Refining a Minibinder Against a Bacterial Universal Stress Protein

The starting design was an 86-residue minibinder with no confidently placed position on its target, a bacterial universal stress protein. All structures and binding effects here were computed, not measured, and may be mistaken.

Target sequence: MKLLVATDLSDSASTMIERAQAIAKTLSAEVWLVHVVEPDPDIIGITTRPKSVRDTIAEKFHGEHRKLQALAEGMRNQGLKVTALLVQGTTAEKILHEASKLAVDMIVIGTPGRGAVYQLLVENVVKEILQQSPYPVLVIPRHGHTT

Starting binder sequence: MSLYMPGPPRKDGSRIDALFQPDPDDPDLVRVWLRLRAPGVSAGEDDPNAEEREVKVSVAEAERLIDQVPENRRAKAKAALALLRQ

Predicted structure:
């Protein structure tokens, strides 16, 4: 069983990752931990920017890579088979593309909202994934009061 | 935690999507939010003819809703539904 777990690397991502770990253990699933870096206009023109700006952009990208690898290593320490992917593109498009390429059984995503049905259908990355996903999607809210 | 199940296209091209959530008041029940989508309408698109309904069902009834998906996904979706109750 293959799970694609999308993370935004926020400070609250550890709560979603802990829930995803428990789910993956229960399902005996292999995990594909994905973070999508959306193109920045400054990155596109990086060779024309001052060196100090280019160094700041590169350091941010390396910081995101390190965070993703740390999360993946934490999951591996829990006995899971985990592959970390840092990809560039439009978030929902790349998540769905990787899900199709890997033939995943389920997508797992976090939401910044309280997990209310109405909020899942409002314009955002979650809505775009739900619109187009042919796979089941498990939505994990950040707020700790949902069961 | 919520489980979203996109519905397969029906004969007329419409879809019934389901969102499953644990019932906060009864652990033996599952809340199911159903949305009928017209052909070609995305889940987040405004459709004045969209029909939406919330029902409270037993776990067995929720599993029957899952049986409408392709066979290769049924067991995995049922396992995920069981996780909502934990």
């Amino acid at each position: 069983m293959k799970l694609l777990v999308a993370t935004d690397l926020s400070d609250s991502a550890s709560t979603m990752i802990e829930r995803a770990q428990a789910i993956a253990k229960t399902l005996s699933a292999e995990v594909w931990l994905v973070h999508v870096v959306e193109p920045d206009p400054d990155i596109i023109g990086i060779t024309t920017r001052p060196k100090s700006v280019r160094d700041t952009i590169a350091e941010k990208f390396h910081g995101e890579h390190r965070k993703l690898q740390a999360l993946a290593e934490g999951m591996r320490n829990q006995g899971l088979k985990v592959t970390a992917l840092l990809v560039q593109g439009t978030t929902a498009e790349k998540i769905l593309h990787e899900a199709s390429k890997l033939a995943v059984d389920m997508i797992v995503i976090g939401t910044p909202g309280r997990g209310a049905v109405y909020q899942l259908l409002v314009e955002n990355v979650v809505k775009e994934i739900l619109q187009q996903s042919p796979y089941p999607v498990l939505v994990i809210p950040r707020h700790g009061h949902t069961t | 935690m919520s489980l979203y199940m996109p519905g397969p296209p029906r004969k007329d091209g419409s879809r019934i999507d389901a969102l499953f959530q644990p019932d906060p008041d009864d652990p033996d029940l599952v809340r199911v939010w159903l949305r009928l989508r017209a052909p070609g309408v995305s889940a987040g698109e405004d459709d004045p003819n969209a029909e939406e309904r919330e029902v409270k069902v037993s776990v067995a009834e929720a599993e029957r809703l899952i049986d409408q998906v392709p066979e290769n996904r049924r067991a995995k979706a049922k396992a995920a539904l069981a996780l909502l109750r934990q």

Each variant was built on the running best and compared with it. Residues belong to the binder unless marked as the target's.

1. Leu3 to Val shortened a first-strand side chain that had no reliable contacts. The mutant was predicted to bind less avidly than the starting design and was discarded. It too lacked a dependable pose, so contacts offered no explanation.

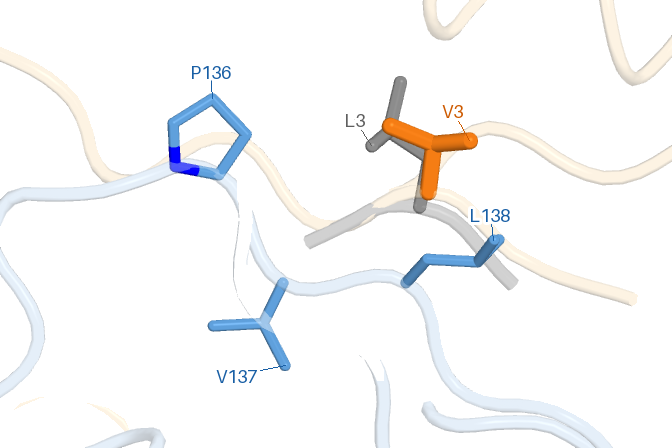
Leu3 to Val near target Pro136, Val137 and Leu138, with the old side chain gray, the new one orange and target residues blue. Here and below, any dashes link polar atoms that lie close in one sampled model; the text counts only contacts that most of the models share.

2. Tyr4 to Phe, in the first strand, came with Gly44 to Ala, in a loop; neither old residue had established contacts. The predicted effect on binding was favorable, and both were kept. A defined pose emerged, with Phe4 against target Leu130 and Val137, its backbone hydrogen-bonded to that of Val137, and Ala44 against target Gln131. Losing the hydroxyl may have suited the nonpolar patch, but neither change was tested alone.

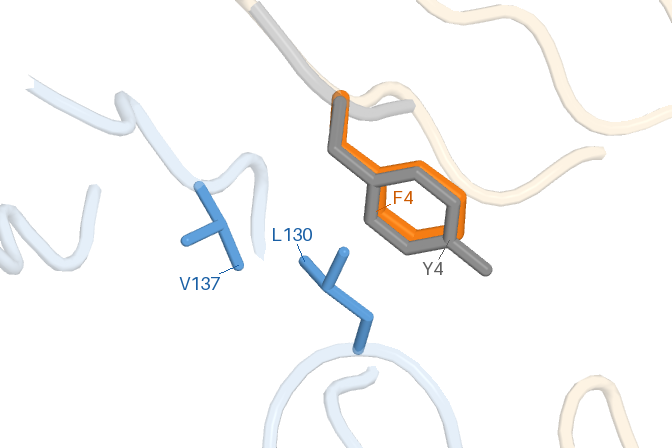
Tyr4 to Phe beside target Leu130 and Val137.

3. Ser2 to Thr altered a first-strand residue that shared a backbone hydrogen bond with target Val139. This variant was a keeper, expected to bind better. Thr2 retained the bond and added packing against target Leu120, while Pro6 reached target Pro136 and Arg37 engaged target Gln131. Threonine's extra methyl group and preference for strands probably helped.

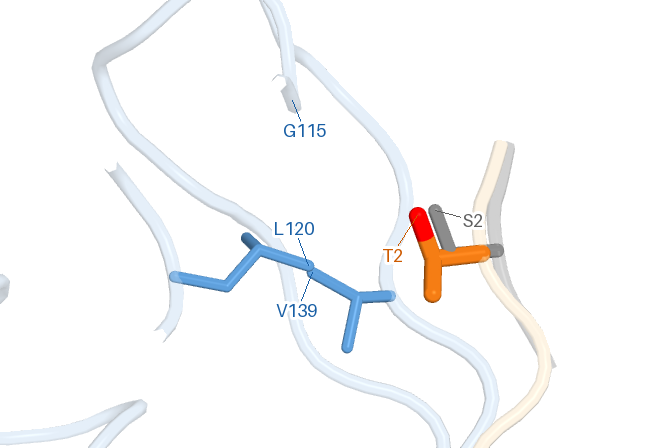
Ser2 to Thr among target Gly115, Leu120 and Val139.

4. Gln21 to Arg, Arg37 to His, Ala80 to Leu and Leu83 to Glu came together. Gln21 had hydrogen-bonded to the backbone of target Gly115 and touched target Val117, and Arg37 had bonded to the backbone of target Gln131 and Ser133. In the second helix, Ala80 had grazed target Met106 and Leu83 had rested on target Ile23. The modelled complex appeared far less stable, and the changes were dropped. No reliable pose remained. Lost hydrogen bonds or a charge beside nonpolar Ile23 could have been responsible, but the causes were inseparable.

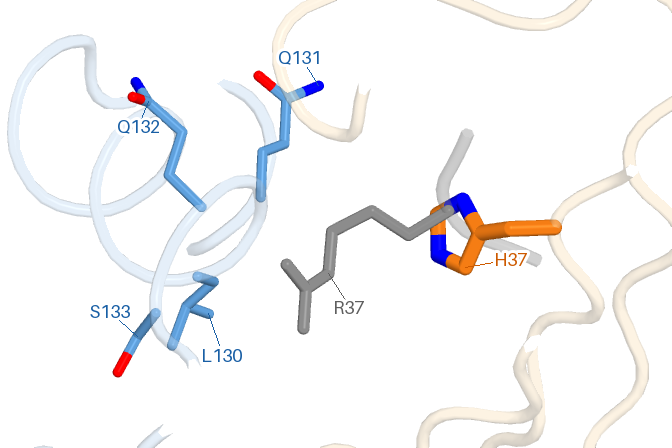
Arg37 to His near target Leu130, Gln131, Gln132 and Ser133.

5. Arg73 to Trp replaced a second-helix residue that only brushed target Pro134, Tyr135 and Pro136. The computed call on binding was neutral, so Arg73 stayed. The indole lay against target Asp105, Tyr135 and Pro136, but this fuller contact brought no clear benefit.

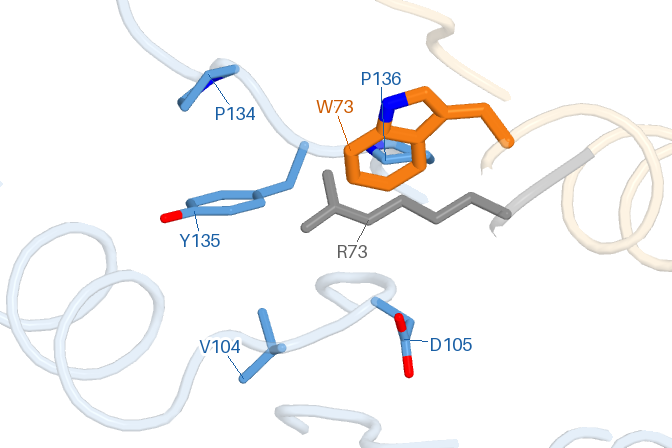
Arg73 to Trp beside target Asp105, Tyr135 and Pro136.

6. Glu51 to Lys reversed a fourth-strand charge that had no lasting target contact. Predicted binding held steady, and the change was not adopted. Lysine also found no partner, suggesting that this position lay too far from the interface to matter.

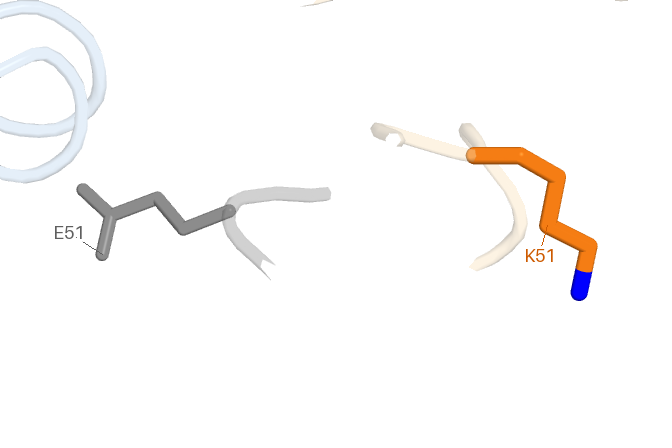
Glu51 to Lys, with the old binder overlaid on the new pose and no target residue near enough to draw.

7. Gln21 to Met altered the second-strand residue that bonded to the backbone of target Gly115 and touched target Val117. The mutant was expected to bind less avidly, so Gln21 stayed. Methionine preserved the packing but lost the hydrogen bond, a likely cause of the decline. Arg37 also lost a bond, and a new salt bridge between Asp46 and target Lys127 did not compensate.

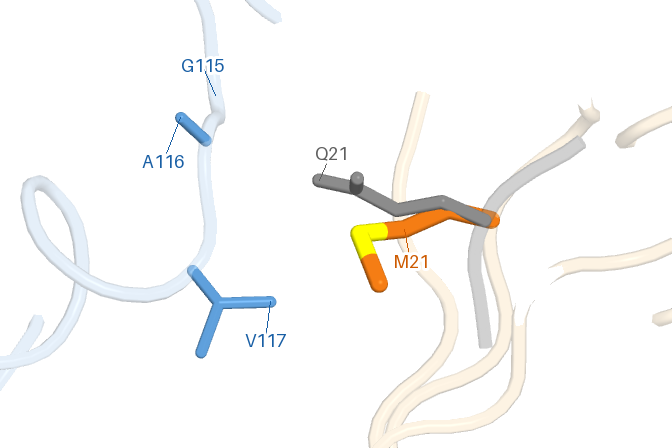
Gln21 to Met beside target Gly115, Ala116 and Val117.

8. Lys76 to Pro changed a second-helix residue resting on target Met1. The modelled effect on binding was favorable, and Pro76 was carried forward. It still touched that methionine, while Ala79 gained target Ile23 and Leu27, and Leu83 gained target Arg19, although a few contacts elsewhere faded. Removing the long, charged lysine may have let the helix settle against the target.

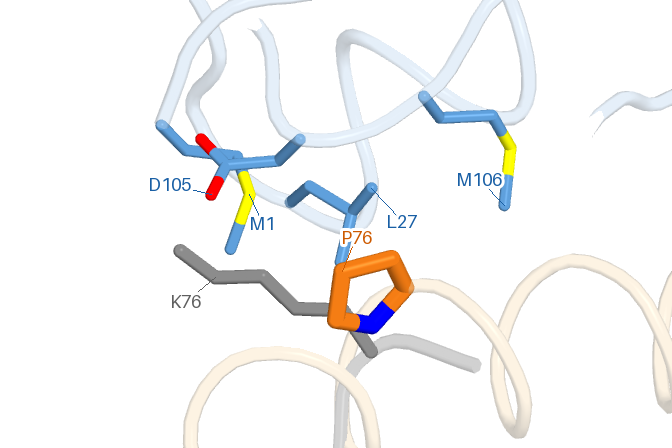
Lys76 to Pro among target Met1, Leu27, Asp105 and Met106.

9. Phe4 to Arg, Ala43 to Leu, Glu45 to Thr and Leu83 to Ile were combined. Phe4 had lain against target Leu130 and Val137, and Leu83 against target Arg19. In the loop, Ala43 had grazed target Lys127 and Gln131, while Glu45 had no regular partner. The variant was predicted to bind far worse and was dropped. Arg4 kept the strand pairing and bonded to the backbone of target Leu130, but no longer packed against target Val137. Ile83 shifted to target Ile23 and Leu27, and the loop residues made little contact. A charge in phenylalanine's nonpolar site was a plausible cause, though not an isolated one.

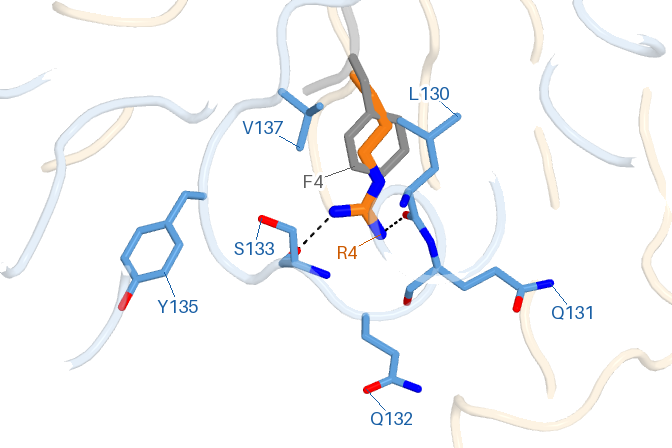
Phe4 to Arg near target Leu130, Ser133 and Val137.

10. Leu3 to Pro, Arg37 to Val, Ala44 to Leu and Pro76 to Ile came together. Leu3 had skimmed target Met106, Val137 and Leu138, and Ala44 target Gln131. Arg37 had bonded to the backbone of target Leu130 and Gln131, and Pro76 had touched target Met1. The computed complex appeared far less stable, and the set was rejected. Its pose became uncertain. Proline could have distorted the pairing strand, and valine could not reproduce arginine's hydrogen bonds, but no single change could be blamed.

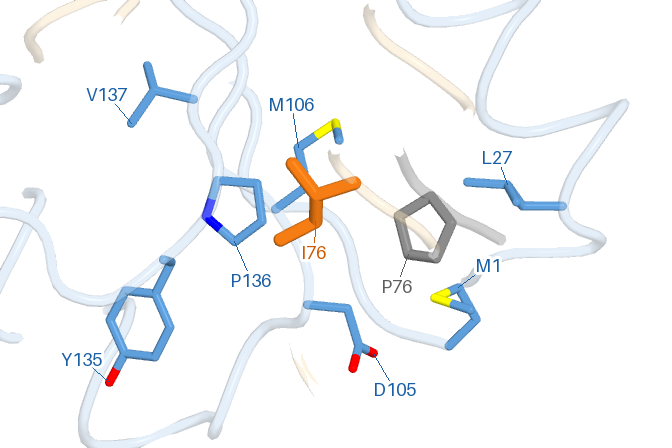
Pro76 to Ile near target Met1, Leu27 and Met106, with the variant overlaid on the earlier design's pose.

11. Arg73 to Trp was tried again, now alongside Pro76. Here Arg73 had bonded to the backbone of target Pro134 and leaned on target Pro136. The prediction for binding was favorable, and Trp73 was kept. Its ring covered target Pro134, Tyr135 and Pro136, while Asn72 gained a hydrogen bond to target Asp105. Only position 76 differed from variant 5, suggesting that tryptophan's value depended on how the helix was seated.

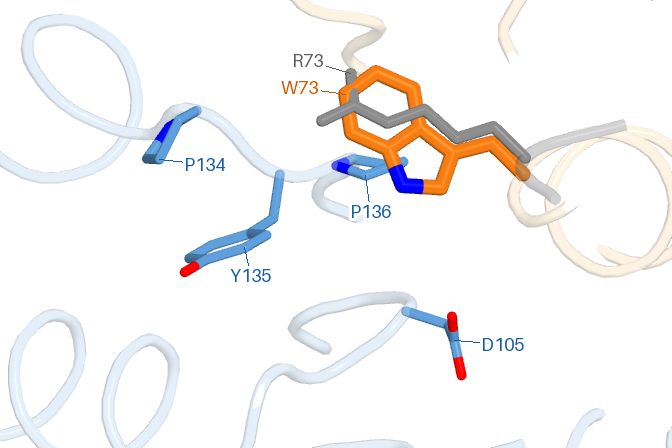
Arg73 to Trp beside target Pro134, Tyr135 and Pro136.

12. Pro76 to Gln replaced a residue now nestled against target Met1, Leu27 and Met106. The computed verdict on binding was steady, so Pro76 remained. Glutamine kept those contacts and bonded to the backbone of target Asp105, but Asn72 lost its bond to that residue and Trp73 lost target Tyr135. Gains and losses may have cancelled; proline itself seemed dispensable.

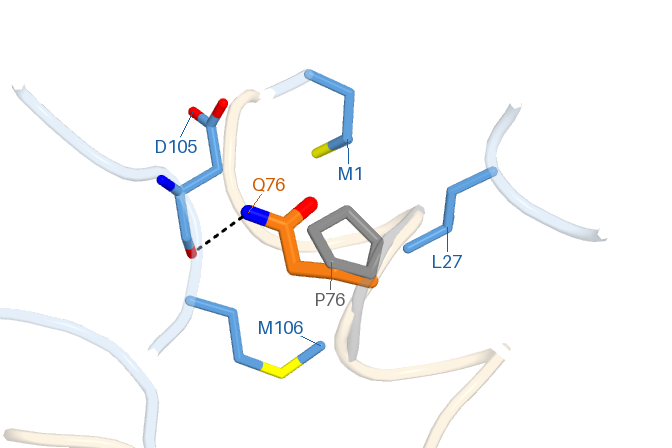
Pro76 to Gln among target Met1, Leu27, Asp105 and Met106.

13. Thr2 to Ala trimmed a side chain that touched target Leu120 and by now bonded to the backbone of target Gly115. The mutant was predicted to bind less avidly and was discarded. Only the backbone pairing with target Val139 survived at this position. Together with the serine result, this suggested that threonine's methyl mattered, and perhaps its hydroxyl too.

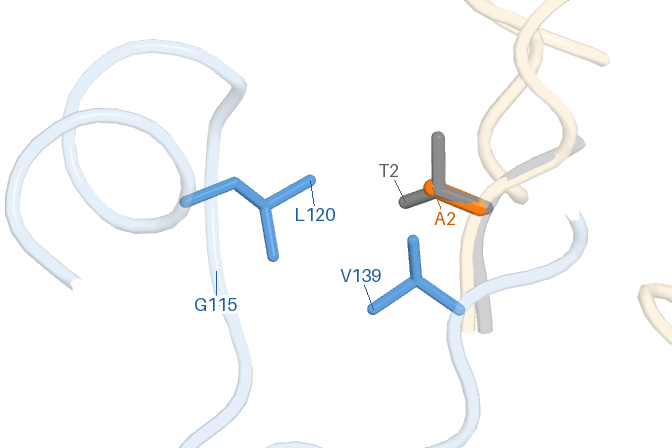
Thr2 to Ala among target Gly115, Leu120 and Val139.

14. Leu19 to Met, Val59 to Ala, Asn72 to Arg and Ala75 to Ile were combined. Leu19, in the second strand, had grazed target Leu120, and Val59, in the first helix, had no consistent contact. In the second helix, Asn72 had bonded to target Asp105 and Ala75 had brushed target Leu27. The expected effect on binding was favorable, and all four were kept. Met19 packed against target Val117, while Arg72 formed a salt bridge with target Asp105 and bonded to the backbone of target Ala103 and Val104. Ile75 made only light contact and Ala59 none. Longer reach at positions 19 and 72 may have helped, but credit belonged to the set.

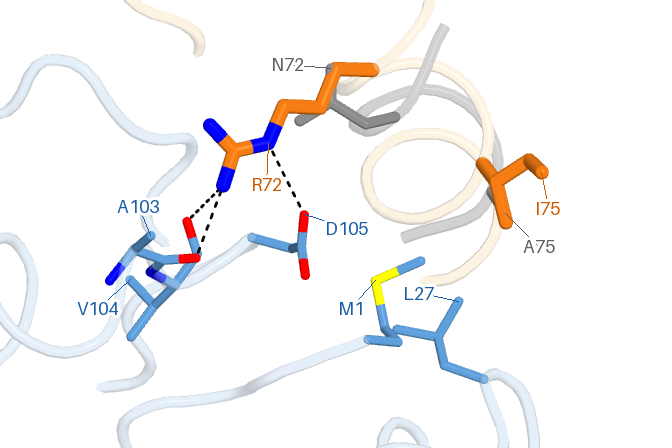
Asn72 to Arg and Ala75 to Ile near target Met1, Leu27, Ala103, Val104 and Asp105.

15. Arg72 to Lys exchanged the residue engaging target Ala103, Val104 and Asp105 for another cation. The prediction was no gain and no loss, so Arg72 stayed. Lysine merely grazed target Asp105, implying that arginine's polar network was worth less than it looked.

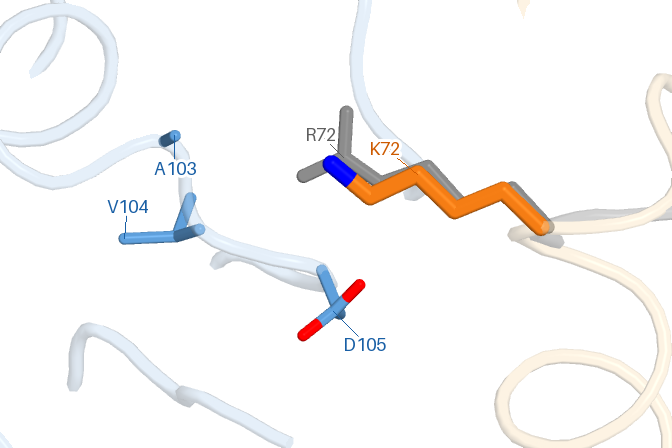
Arg72 to Lys beside target Ala103, Val104 and Asp105.

16. Arg35 to His, Glu45 to Met, Arg72 to Lys and Ala79 to Val came together. Arg35, in the third strand, had brushed target Leu121, Glu45 had no regular partner, Arg72 had its polar network, and Ala79 had rested on target Ile23 and Leu27. The modelled complex appeared less stable, and the changes were dropped. His35 lost contact, Met45 made only glancing ones, and Lys72 kept the salt bridge. Val79 exchanged target Ile23 for Thr26. Since Lys72 alone had been neutral, suspicion fell on the others, possibly on branched valine fitting the helix less well.

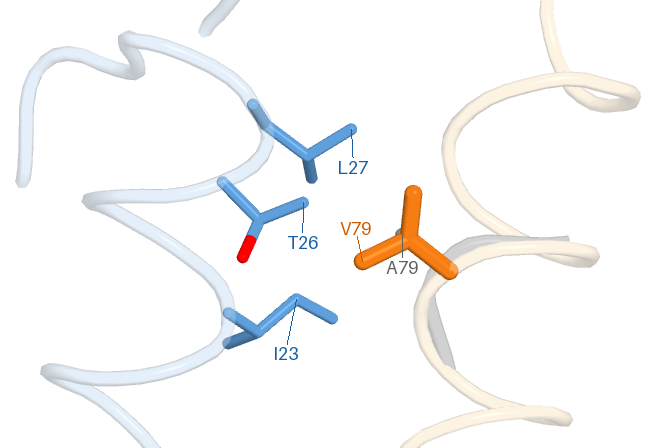
Ala79 to Val beside target Ile23, Thr26 and Leu27.

The best design overall was variant 14, carrying Thr2, Phe4, Met19, Ala44, Ala59, Arg72, Trp73, Ile75 and Pro76. It was predicted to bind far better than the start, with a confidently modelled interface.

Final binder sequence: MTLFMPGPPRKDGSRIDAMFQPDPDDPDLVRVWLRLRAPGVSAAEDDPNAEEREVKVSAAEAERLIDQVPERWRIPAKAALALLRQ

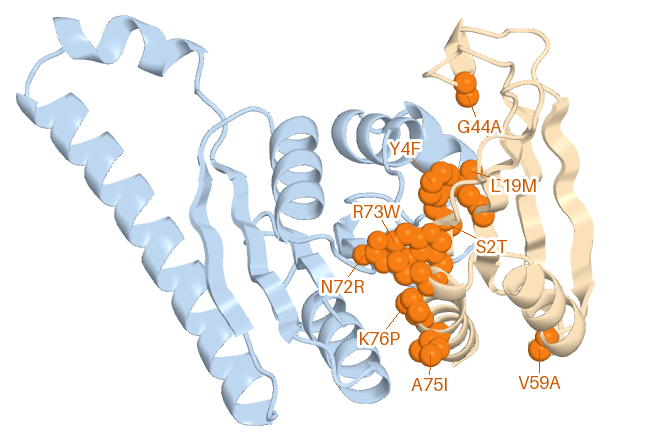
The whole final complex, with the target pale blue, the binder pale orange and side chains differing from the start as orange spheres.

The predictions favored a binder whose first strand paired with target Val137 and Val139, with threonine at position 2 against target Leu120 and a nonpolar ring at position 4 against target Leu130 and Val137. Nearby, they favored glutamine at position 21 to bond with the backbone of target Gly115, while Met19 and Trp33 covered target Val117.

On the second helix, they favored an uncharged residue at position 76 and, with Pro76 present, tryptophan at position 73 over target Tyr135 and Pro136. Small Ala79 and Ala80 sat against target Ile23, Leu27, Met106 and Leu138, and position 72 accepted either arginine or lysine near target Asp105. The predictions disfavored shrinking Thr2 or removing the amide of Gln21. Less certainly, because these came only in combinations, they argued against charges at positions 4 and 83, proline at position 3, replacing Arg37, and extra bulk at positions 79 and 80.